Scientist: How does an antibody grip a surface where acidic, basic and greasy side chains lie close together? The target is a PCI domain-containing protein from a Candidatus Lokiarchaeota archaeon, possibly just one domain of it.

Target sequence: MILKLKQSEKNRVLIKRTILELGTKYPRIEMKEIAEKCGELPDLIIDVLQKMIKNEEIYAAYFKTSQTVAFNQQANINEIDLLMERYNDWETTRLKKK

Starting antibody Fv: VH: QVQLQESGPGLVKPSETLSLTCTVSGGSGLRGISYWGWIRQPPGKGLEWIGSINPGGSTYYNPSLKSRVTISVDTSKNQFSLKMNSMTAADTAVYYCARTLPIFYDDGGYPDSGYFDYWGQGTLVTVSS VL: QSALTQPPSVSGAPGQRVAISCTGSSASNVNLDDVHWYQQLPRTAPKLLIYGNKYRESGVPDRFSGSQSGTSASLVITGLQPEDEADYFCQSLDTSLRAPVFGTGTKVTVL

Predicted starting complex, target first:
Amino acid sequence: MILKLKQSEKNRVLIKRTILELGTKYPRIEMKEIAEKCGELPDLIIDVLQKMIKNEEIYAAYFKTSQTVAFNQQANINEIDLLMERYNDWETTRLKKK
Amino acid sequence: QVQLQESGPGLVKPSETLSLTCTVSGGSGLRGISYWGWIRQPPGKGLEWIGSINPGGSTYYNPSLKSRVTISVDTSKNQFSLKMNSMTAADTAVYYCARTLPIFYDDGGYPDSGYFDYWGQGTLVTVSS
Amino acid sequence: QSALTQPPSVSGAPGQRVAISCTGSSASNVNLDDVHWYQQLPRTAPKLLIYGNKYRESGVPDRFSGSQSGTSASLVITGLQPEDEADYFCQSLDTSLRAPVFGTGTKVTVL
């Protein structure tokens, strides 16, 4: 149980990092390609993506029929330092004891 | 954290025009990717979506209200507004502004899954002589 | 008439399980593959609980869950608590109008 929870947290960290990387490289990518890179099911990737968009950690949209993520690639590049700062703050807070 | 606050008159006479304003603070304000909506609730009854506006200024209206509703945005003031003409007693309700989060789209580019994650406190509008 | 119908009320004792249905009418074009749920405490604004049938909003206890089957979506509350006494609304999209549609609402009473 505890080991599975830690692996789930590591998997969410990997998903966020992967989405941010892809969002600066491509204008579009299929959900199945993200799933392959992360070794995770699309439902978890979609949930992480939704929360990233809600929290302004990525500029993107998801197209359900084609199962494709579209990125505002230029916006992600222009704000990469700010997006990475938000990501690093989240990771540090999660690792902080107490 | 996004916060929304409705303002406007609490009393409107029949046949007159309701004018409400929602002030948005926190987050990216009105310059982000969110849609902004108006929802109303007659006392003791259910919720009815009135309309929404996207960051580019395009409006989407409930077809049953479309002929008398106008939603507008002023990004410099972080405000969006509702005007509703020809008010009647049936329009008495609590009016809410809310953020619509259009993350999922169909392949035609229309929002496919919009939910309202932040709401104002609501303002009661009574239509009475 | 609302395109999404809910029972007017349900009740349960503390600790029990209650379920609230959200059913599309045959005359509506509502997509039940993507239903959201709101809690409305007395004299307050609605608060998002569940989005996309099954995803819990941050801070919502895990005793709240959602599911979808056929022509109906459901909100389930397990381990019912006194503070869960509220009105609950489902919401989805009319697929032909691309317009938000709210359910008729359900009052949950904790006995």

Colleague: It has to suit the charges while burying the nonpolar parts. Structures and effects on binding here all come from computational prediction, with nothing measured. Numbering runs sequentially along each chain. Antibody residues carry VH or VL, and the rest belong to the target. Each trial is compared with the template, the best design so far.

Scientist: What comes of VH Phe104→Lys in CDR-H3 together with VL Glu57→Leu in CDR-L2?

Colleague: The pair ranks worse, so the starting design remains the template. One mutation trades a ring for a positive charge, and the other removes an acid. Neither design can be placed reliably on the target, so contacts offer no explanation.

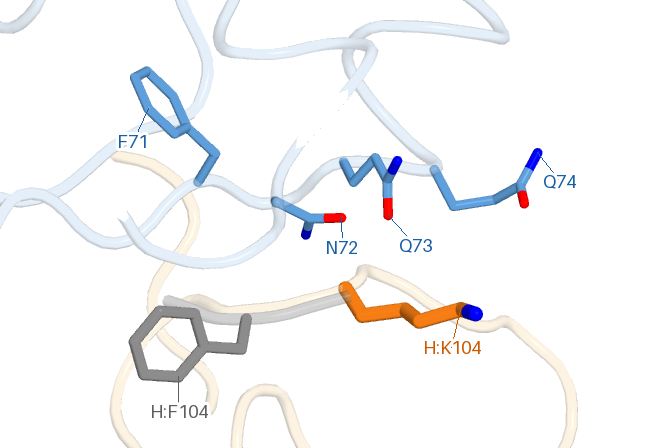
VH Phe104→Lys near target Phe71, Asn72, Gln73 and Gln74, with the old binder laid onto the new pose, the old side chain gray, the new one orange and the target blue. Only one of the repeated predictions is pictured each time, with dashes for its possible hydrogen bonds; the description keeps to bonds found in a majority of the models.

Scientist: And VL Tyr51→Phe, in the framework?

Colleague: It ranks about the same and is not kept. The ring loses its hydroxyl, but with the binding mode still uncertain, that says little about the hydroxyl's role.

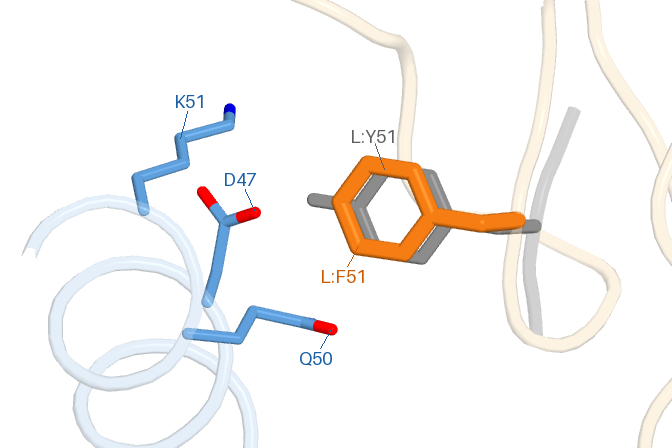
VL Tyr51→Phe with target Asp47, Gln50 and Lys51.

Scientist: What about VH Ile33→Gln in CDR-H1?

Colleague: Predicted affinity is higher, and this becomes the template. A branched hydrocarbon gives way to an amide that can donate and accept hydrogen bonds. Yet VH Gln33 makes no consistent contact with the target, so the gain has no clear structural explanation.

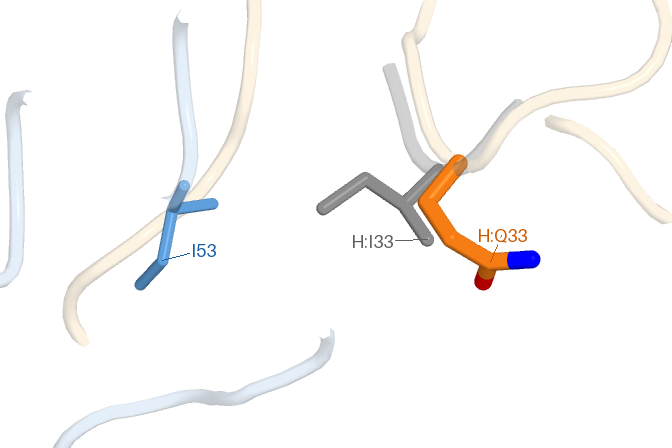
VH Ile33→Gln with target Ile53.

Scientist: In the same loop, how does VH Gly27→Arg fare?

Colleague: The score hardly moves, and the template stays. The glycine only grazes Glu56. The arginine lies against Arg86, adding contact but bringing like charges together. Hydrogen bonds from the VH Ser28 backbone to Glu56 and from VL Tyr51 to Asp47 disappear, so gains and losses may cancel.

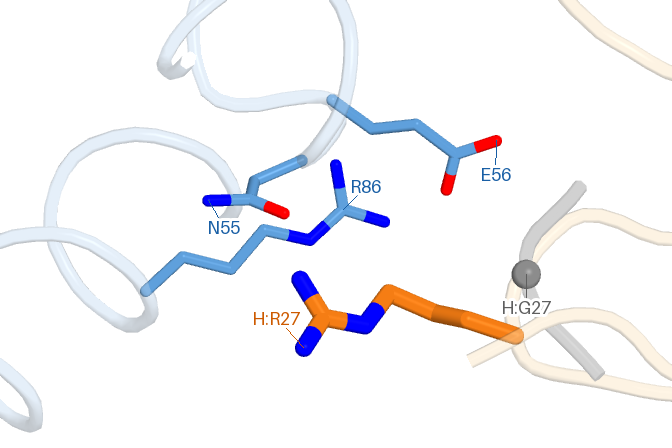
VH Gly27→Arg with target Asn55, Glu56 and Arg86.

Scientist: Suppose CDR-H3 takes both VH Arg99→Asn and VH Tyr105→Met.

Colleague: That ranks level with the template and is set aside. VH Arg99 sits near the similarly charged Lys54, while the asparagine makes no lasting contact. VH Tyr105 rests on Ala61 and Phe63 and pairs its backbone with Tyr62 and Lys64. Methionine keeps only the Phe63 packing and the Tyr62 bond. Relief of repulsion might offset the poorer fit, but this trial cannot separate them.

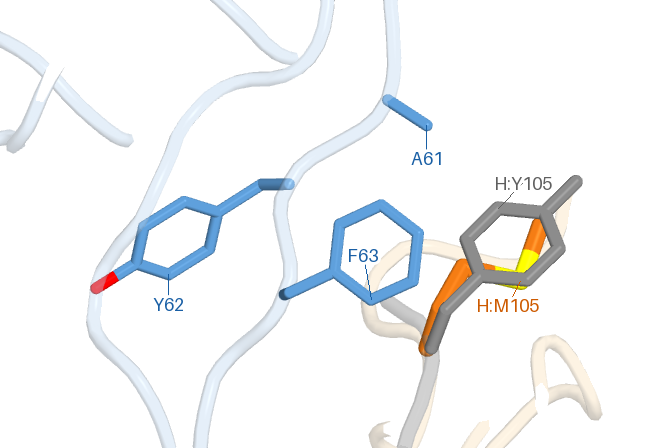
VH Tyr105→Met with target Ala61, Tyr62 and Phe63.

Scientist: Back in CDR-H1, what does VH Ser34→Phe do?

Colleague: It ranks far better and is carried forward. The serine has no stable contact, whereas the ring lies across Ile53, Lys54 and Glu56, where a helix runs into a loop. Even charged side chains have hydrocarbon stems, and covering these along with the isoleucine plausibly drives the gain. The pose also shifts. VH Gln33 now bonds to the Ile58 backbone and VH Phe104 reaches Ala61 and Phe63, while VH Leu101 and VH Ile103 leave Ile53.

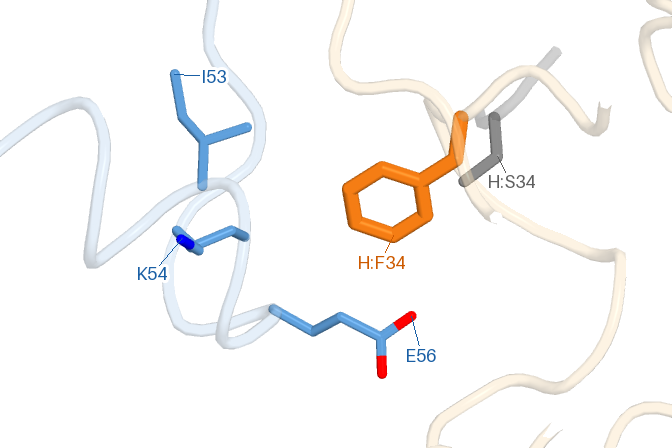
VH Ser34→Phe with target Ile53, Lys54 and Glu56.

Scientist: What if VH Arg99→Lys changes the side chain but keeps the charge?

Colleague: Predicted affinity is essentially unchanged, so arginine stays. In this pose either residue donates a hydrogen bond to the Lys54 backbone, which suggests either can fill the role. Elsewhere, VL Tyr51 gains a bond to the Asp47 backbone, and VH Gln33 loses its hold on Ile58 and Tyr59.

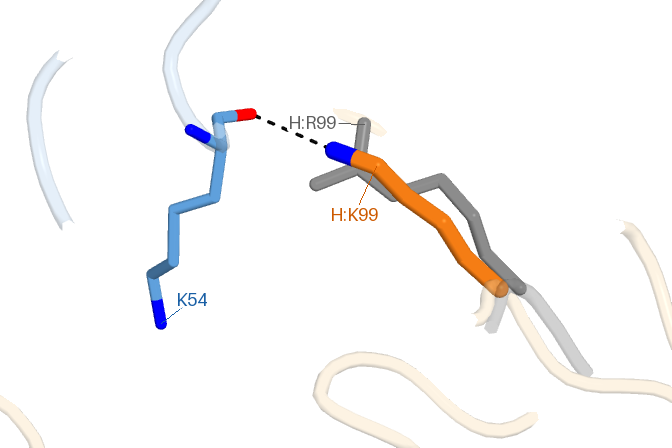
VH Arg99→Lys with target Lys54.

Scientist: And adding a hydroxyl in CDR-H3, with VH Phe104→Tyr?

Colleague: That is computed to be favorable and joins the template. The phenylalanine packs against Ala61 and Phe63, with a backbone bond to Lys64. The tyrosine lies against Tyr62 and Lys64 instead. As the pose adjusts, VH Tyr105 picks up Ala61, VH Ile103 meets Gln50, and the VH Pro102 backbone bonds to Gln50. The hydroxyl has no evident partner, so the benefit probably comes from reseating the loop.

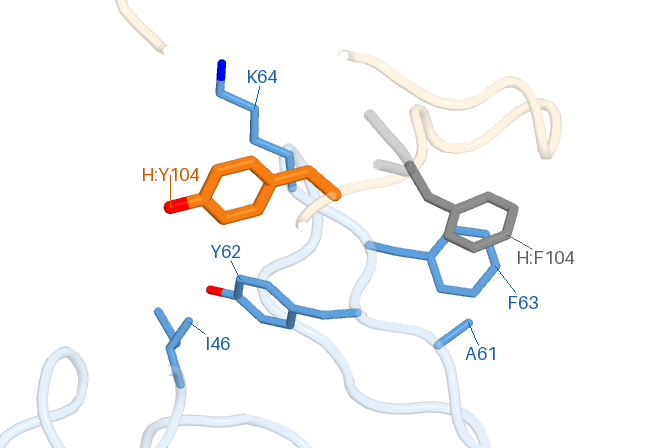
VH Phe104→Tyr with target Ile46, Ala61, Tyr62, Phe63 and Lys64.

Scientist: How about VH Phe34→Trp with VL Asp34→Glu in CDR-L1?

Colleague: Together they are far inferior by the score, and both are dropped. The tryptophan keeps Ile53 and Lys54 but misses Glu56. The glutamate preserves the aspartate's salt bridge to Lys64 and adds packing there. The pose moves, and VH Gln33 loses Ile53, Ile58 and Tyr59. The bulkier ring may displace its neighbor, though either mutation could be responsible.

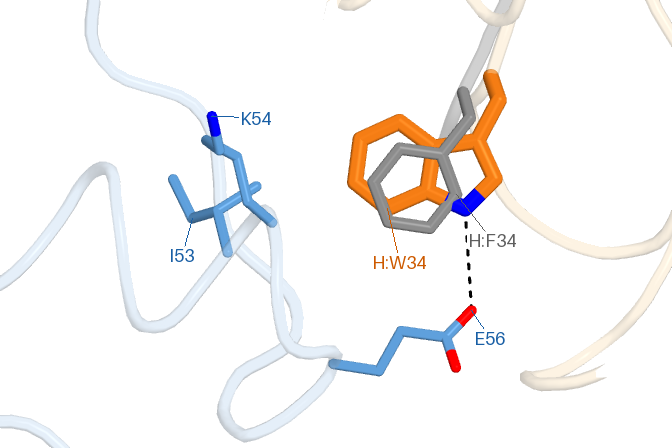
VH Phe34→Trp with target Ile53, Lys54 and Glu56.

Scientist: What happens with VH Pro111→Ile, further along CDR-H3?

Colleague: It ranks worse, so proline stays. Neither residue holds a contact with the target, yet the pose changes. VH Pro102 and VH Ile103 lose Gln50, and VH Tyr104 moves onto Ala61 and Phe63. Proline restricts the backbone, so it may help shape the loop.

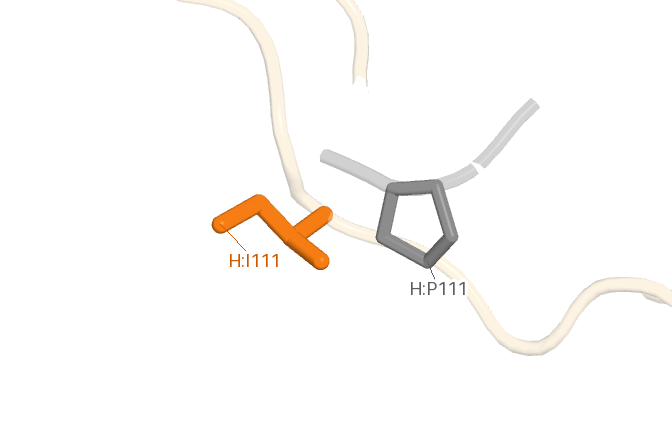
VH Pro111→Ile, with no target residue near enough to be drawn.

Scientist: And VH Phe34→Leu?

Colleague: Predicted affinity is lower, and the template is unchanged. Leucine merely brushes Ile53, where phenylalanine spans Ile53, Lys54 and Glu56. VH Tyr115 also loses its packing against Lys54. Being hydrophobic seems insufficient without the reach and flat face of the ring.

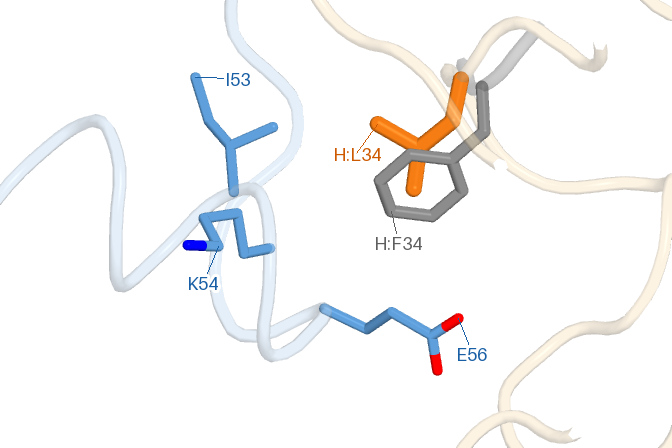
VH Phe34→Leu with target Ile53, Lys54 and Glu56.

Scientist: What does VH Tyr105→Asn do on its own?

Colleague: It is computed to be unfavorable and is discarded. Asparagine only skims Thr65, giving up the packing on Ala61 and Phe63 and the backbone bonds to Tyr62 and Lys64. The pose shifts, and VH Asp107 loses its bond to the Ser66 backbone. A large, mostly nonpolar side chain probably holds the main chain in place for pairing with the target's strand, which would fit methionine retaining part of it.

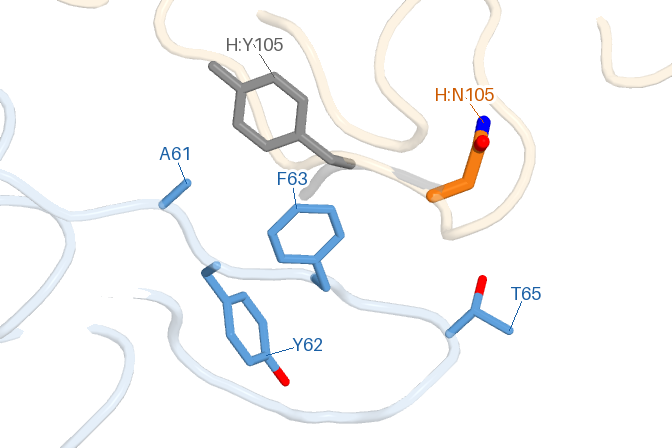
VH Tyr105→Asn with target Ala61, Tyr62, Phe63 and Thr65.

Scientist: In CDR-L2, what about VL Arg56→Pro plus VL Ser58→Phe?

Colleague: The pair ranks much like the template and is not adopted. Proline keeps the backbone hydrogen bond to Lys51, so that bond apparently does not need arginine's side chain. The serine hardly reaches Lys51, while phenylalanine covers Lys51, Lys54 and Asn55. However, VH Ile103 loses Gln50 and VH Asp107 loses Ser66, which may cancel the added packing.

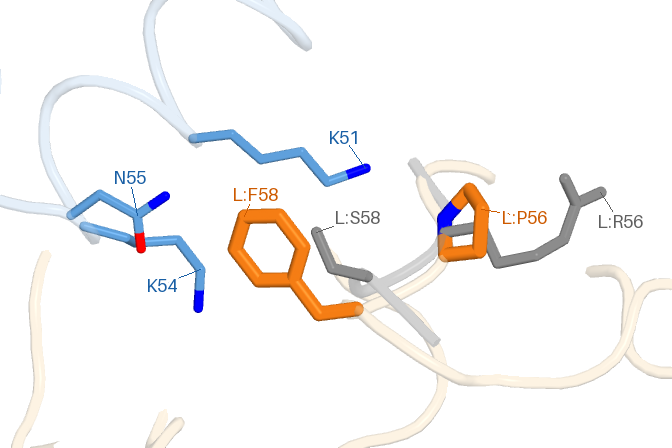
VL Arg56→Pro and VL Ser58→Phe with target Lys51, Lys54 and Asn55.

Scientist: How do VH Ile103→Leu in CDR-H3 and VL Tyr51→Trp fare together?

Colleague: They are inferior by the score, so the template stands. Leucine packs against Gln50 as isoleucine does. VL Tyr51 also touches Gln50 and hydrogen-bonds to Asp47 and Lys51, whereas tryptophan lies over Ile46, Asp47 and Gln50 without either bond. The salt bridge from VH Asp112 to Lys64 goes too. Losing polar partners for this charged helix is a plausible cause, though the mutations are not separated.

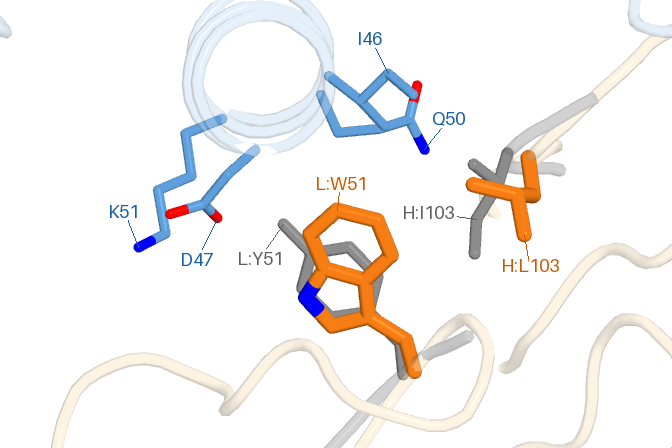
VL Tyr51→Trp and VH Ile103→Leu with target Ile46, Asp47, Gln50 and Lys51.

Scientist: What about VH Phe34→His?

Colleague: It ranks far worse and is left out. Histidine keeps only Lys54 of the phenylalanine's partners. VH Gln33 also loses Ile53, although VH Leu101 moves onto it. A smaller, polar ring seems poorly suited to covering this patch.

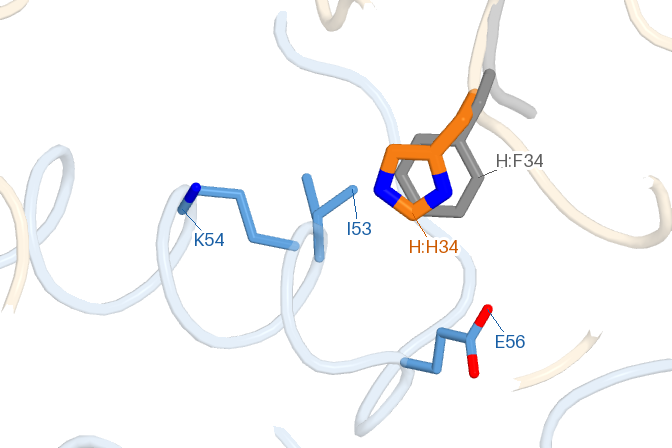
VH Phe34→His with target Ile53, Lys54 and Glu56.

Scientist: And VL Glu57→Asn in CDR-L2?

Colleague: The predicted affinity is lower, so glutamate stays. It forms a salt bridge with Lys54, which the shorter, neutral asparagine scarcely reaches. VH Asp112 also loses its bridge to Lys64. The result suggests that Lys54 favors an acid within reach of its charged tip.

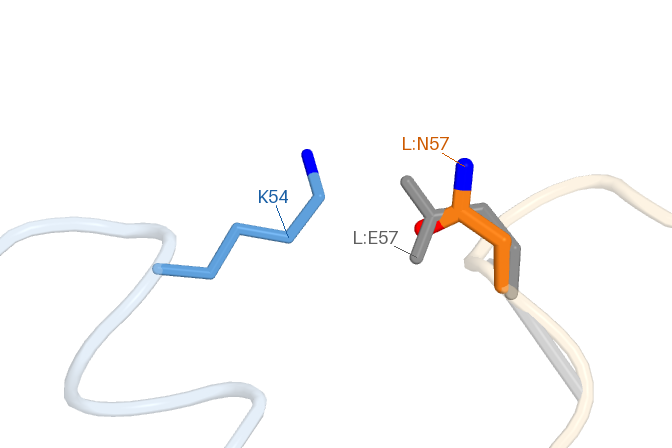
VL Glu57→Asn with target Lys54.

Scientist: What if VH Ile103→Leu is paired with VL Lys54→His in CDR-L2?

Colleague: This combination is superior by the score, and both mutations enter the template. Leucine again keeps the Gln50 contact. VL Lys54 forms a salt bridge with Asp43, and histidine replaces that with a hydrogen bond and packing against the same residue. A compact ring may fit there better than a flexible chain, but neither mutation is tested alone. The VH Asp112 bridge to Lys64 disappears here as well, so it seems dispensable.

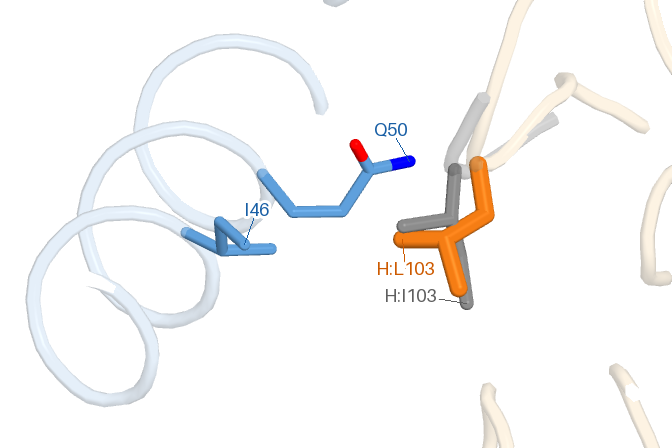
VH Ile103→Leu with target Ile46 and Gln50.

Scientist: What does VH Asp112→Glu do in CDR-H3?

Colleague: It is computed to be neutral, and aspartate stays. Neither acid makes a persistent contact in this template, so the extra length does not restore the bridge.

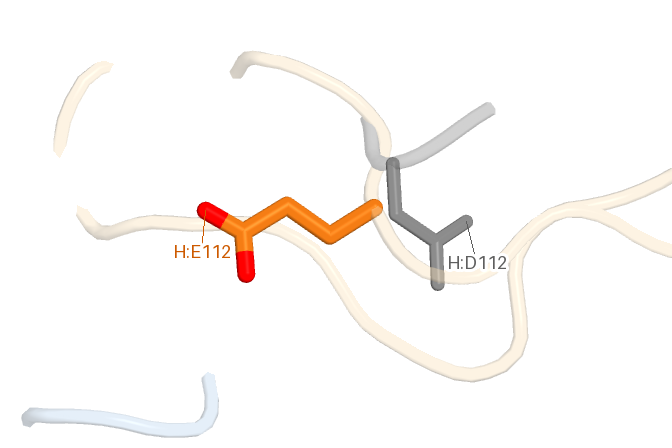
VH Asp112→Glu, with no target residue within drawing range.

Scientist: Which design comes out best overall?

Colleague: The one combining VH Ile33→Gln, VH Ser34→Phe, VH Ile103→Leu, VH Phe104→Tyr and VL Lys54→His. It ranks far better than the start, and its interface is predicted with confidence.

Its sequence is: VH: QVQLQESGPGLVKPSETLSLTCTVSGGSGLRGQFYWGWIRQPPGKGLEWIGSINPGGSTYYNPSLKSRVTISVDTSKNQFSLKMNSMTAADTAVYYCARTLPLYYDDGGYPDSGYFDYWGQGTLVTVSS VL: QSALTQPPSVSGAPGQRVAISCTGSSASNVNLDDVHWYQQLPRTAPKLLIYGNHYRESGVPDRFSGSQSGTSASLVITGLQPEDEADYFCQSLDTSLRAPVFGTGTKVTVL

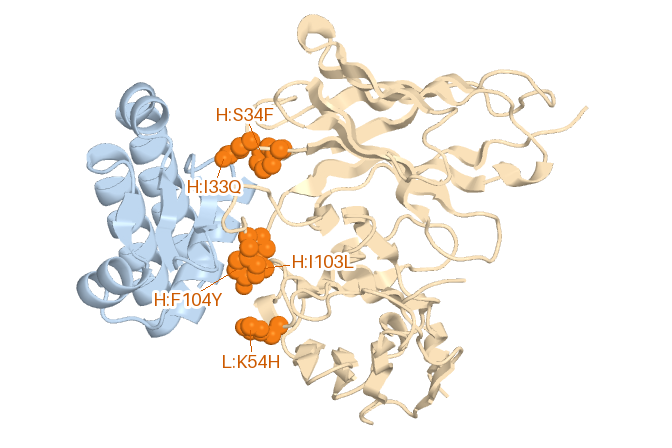
The whole final complex, with the target pale blue, the binder pale orange and the side chains that differ from the start as orange spheres.

Scientist: So what does this target want from a binder?

Colleague: The predictions favor phenylalanine at VH 34 over Ile53, Lys54 and Glu56, with VH Gln33 beside it bonding to the Ile58 backbone. Along the strand and the following loop they favor tyrosines at VH 104 and 105, the second pairing its backbone with Tyr62 and Lys64. VH Pro102, VH Leu103 and VH Tyr115 gather around Gln50.

The target's charges are met by polar partners. VL Glu57 and VH Asp117 bridge to Lys54, VL Asp34 bridges to Lys64, VL Tyr51 bonds to Asp47 and Lys51, and VL His54 and VL Tyr55 bond to Asp43.

The predictions disfavor smaller or more polar replacements for VH Phe34, asparagine at VH 105 or VL 57, and isoleucine in place of VH Pro111. Tryptophan at VH 34 or VL 51 also looks unpromising, though each appears only alongside another mutation.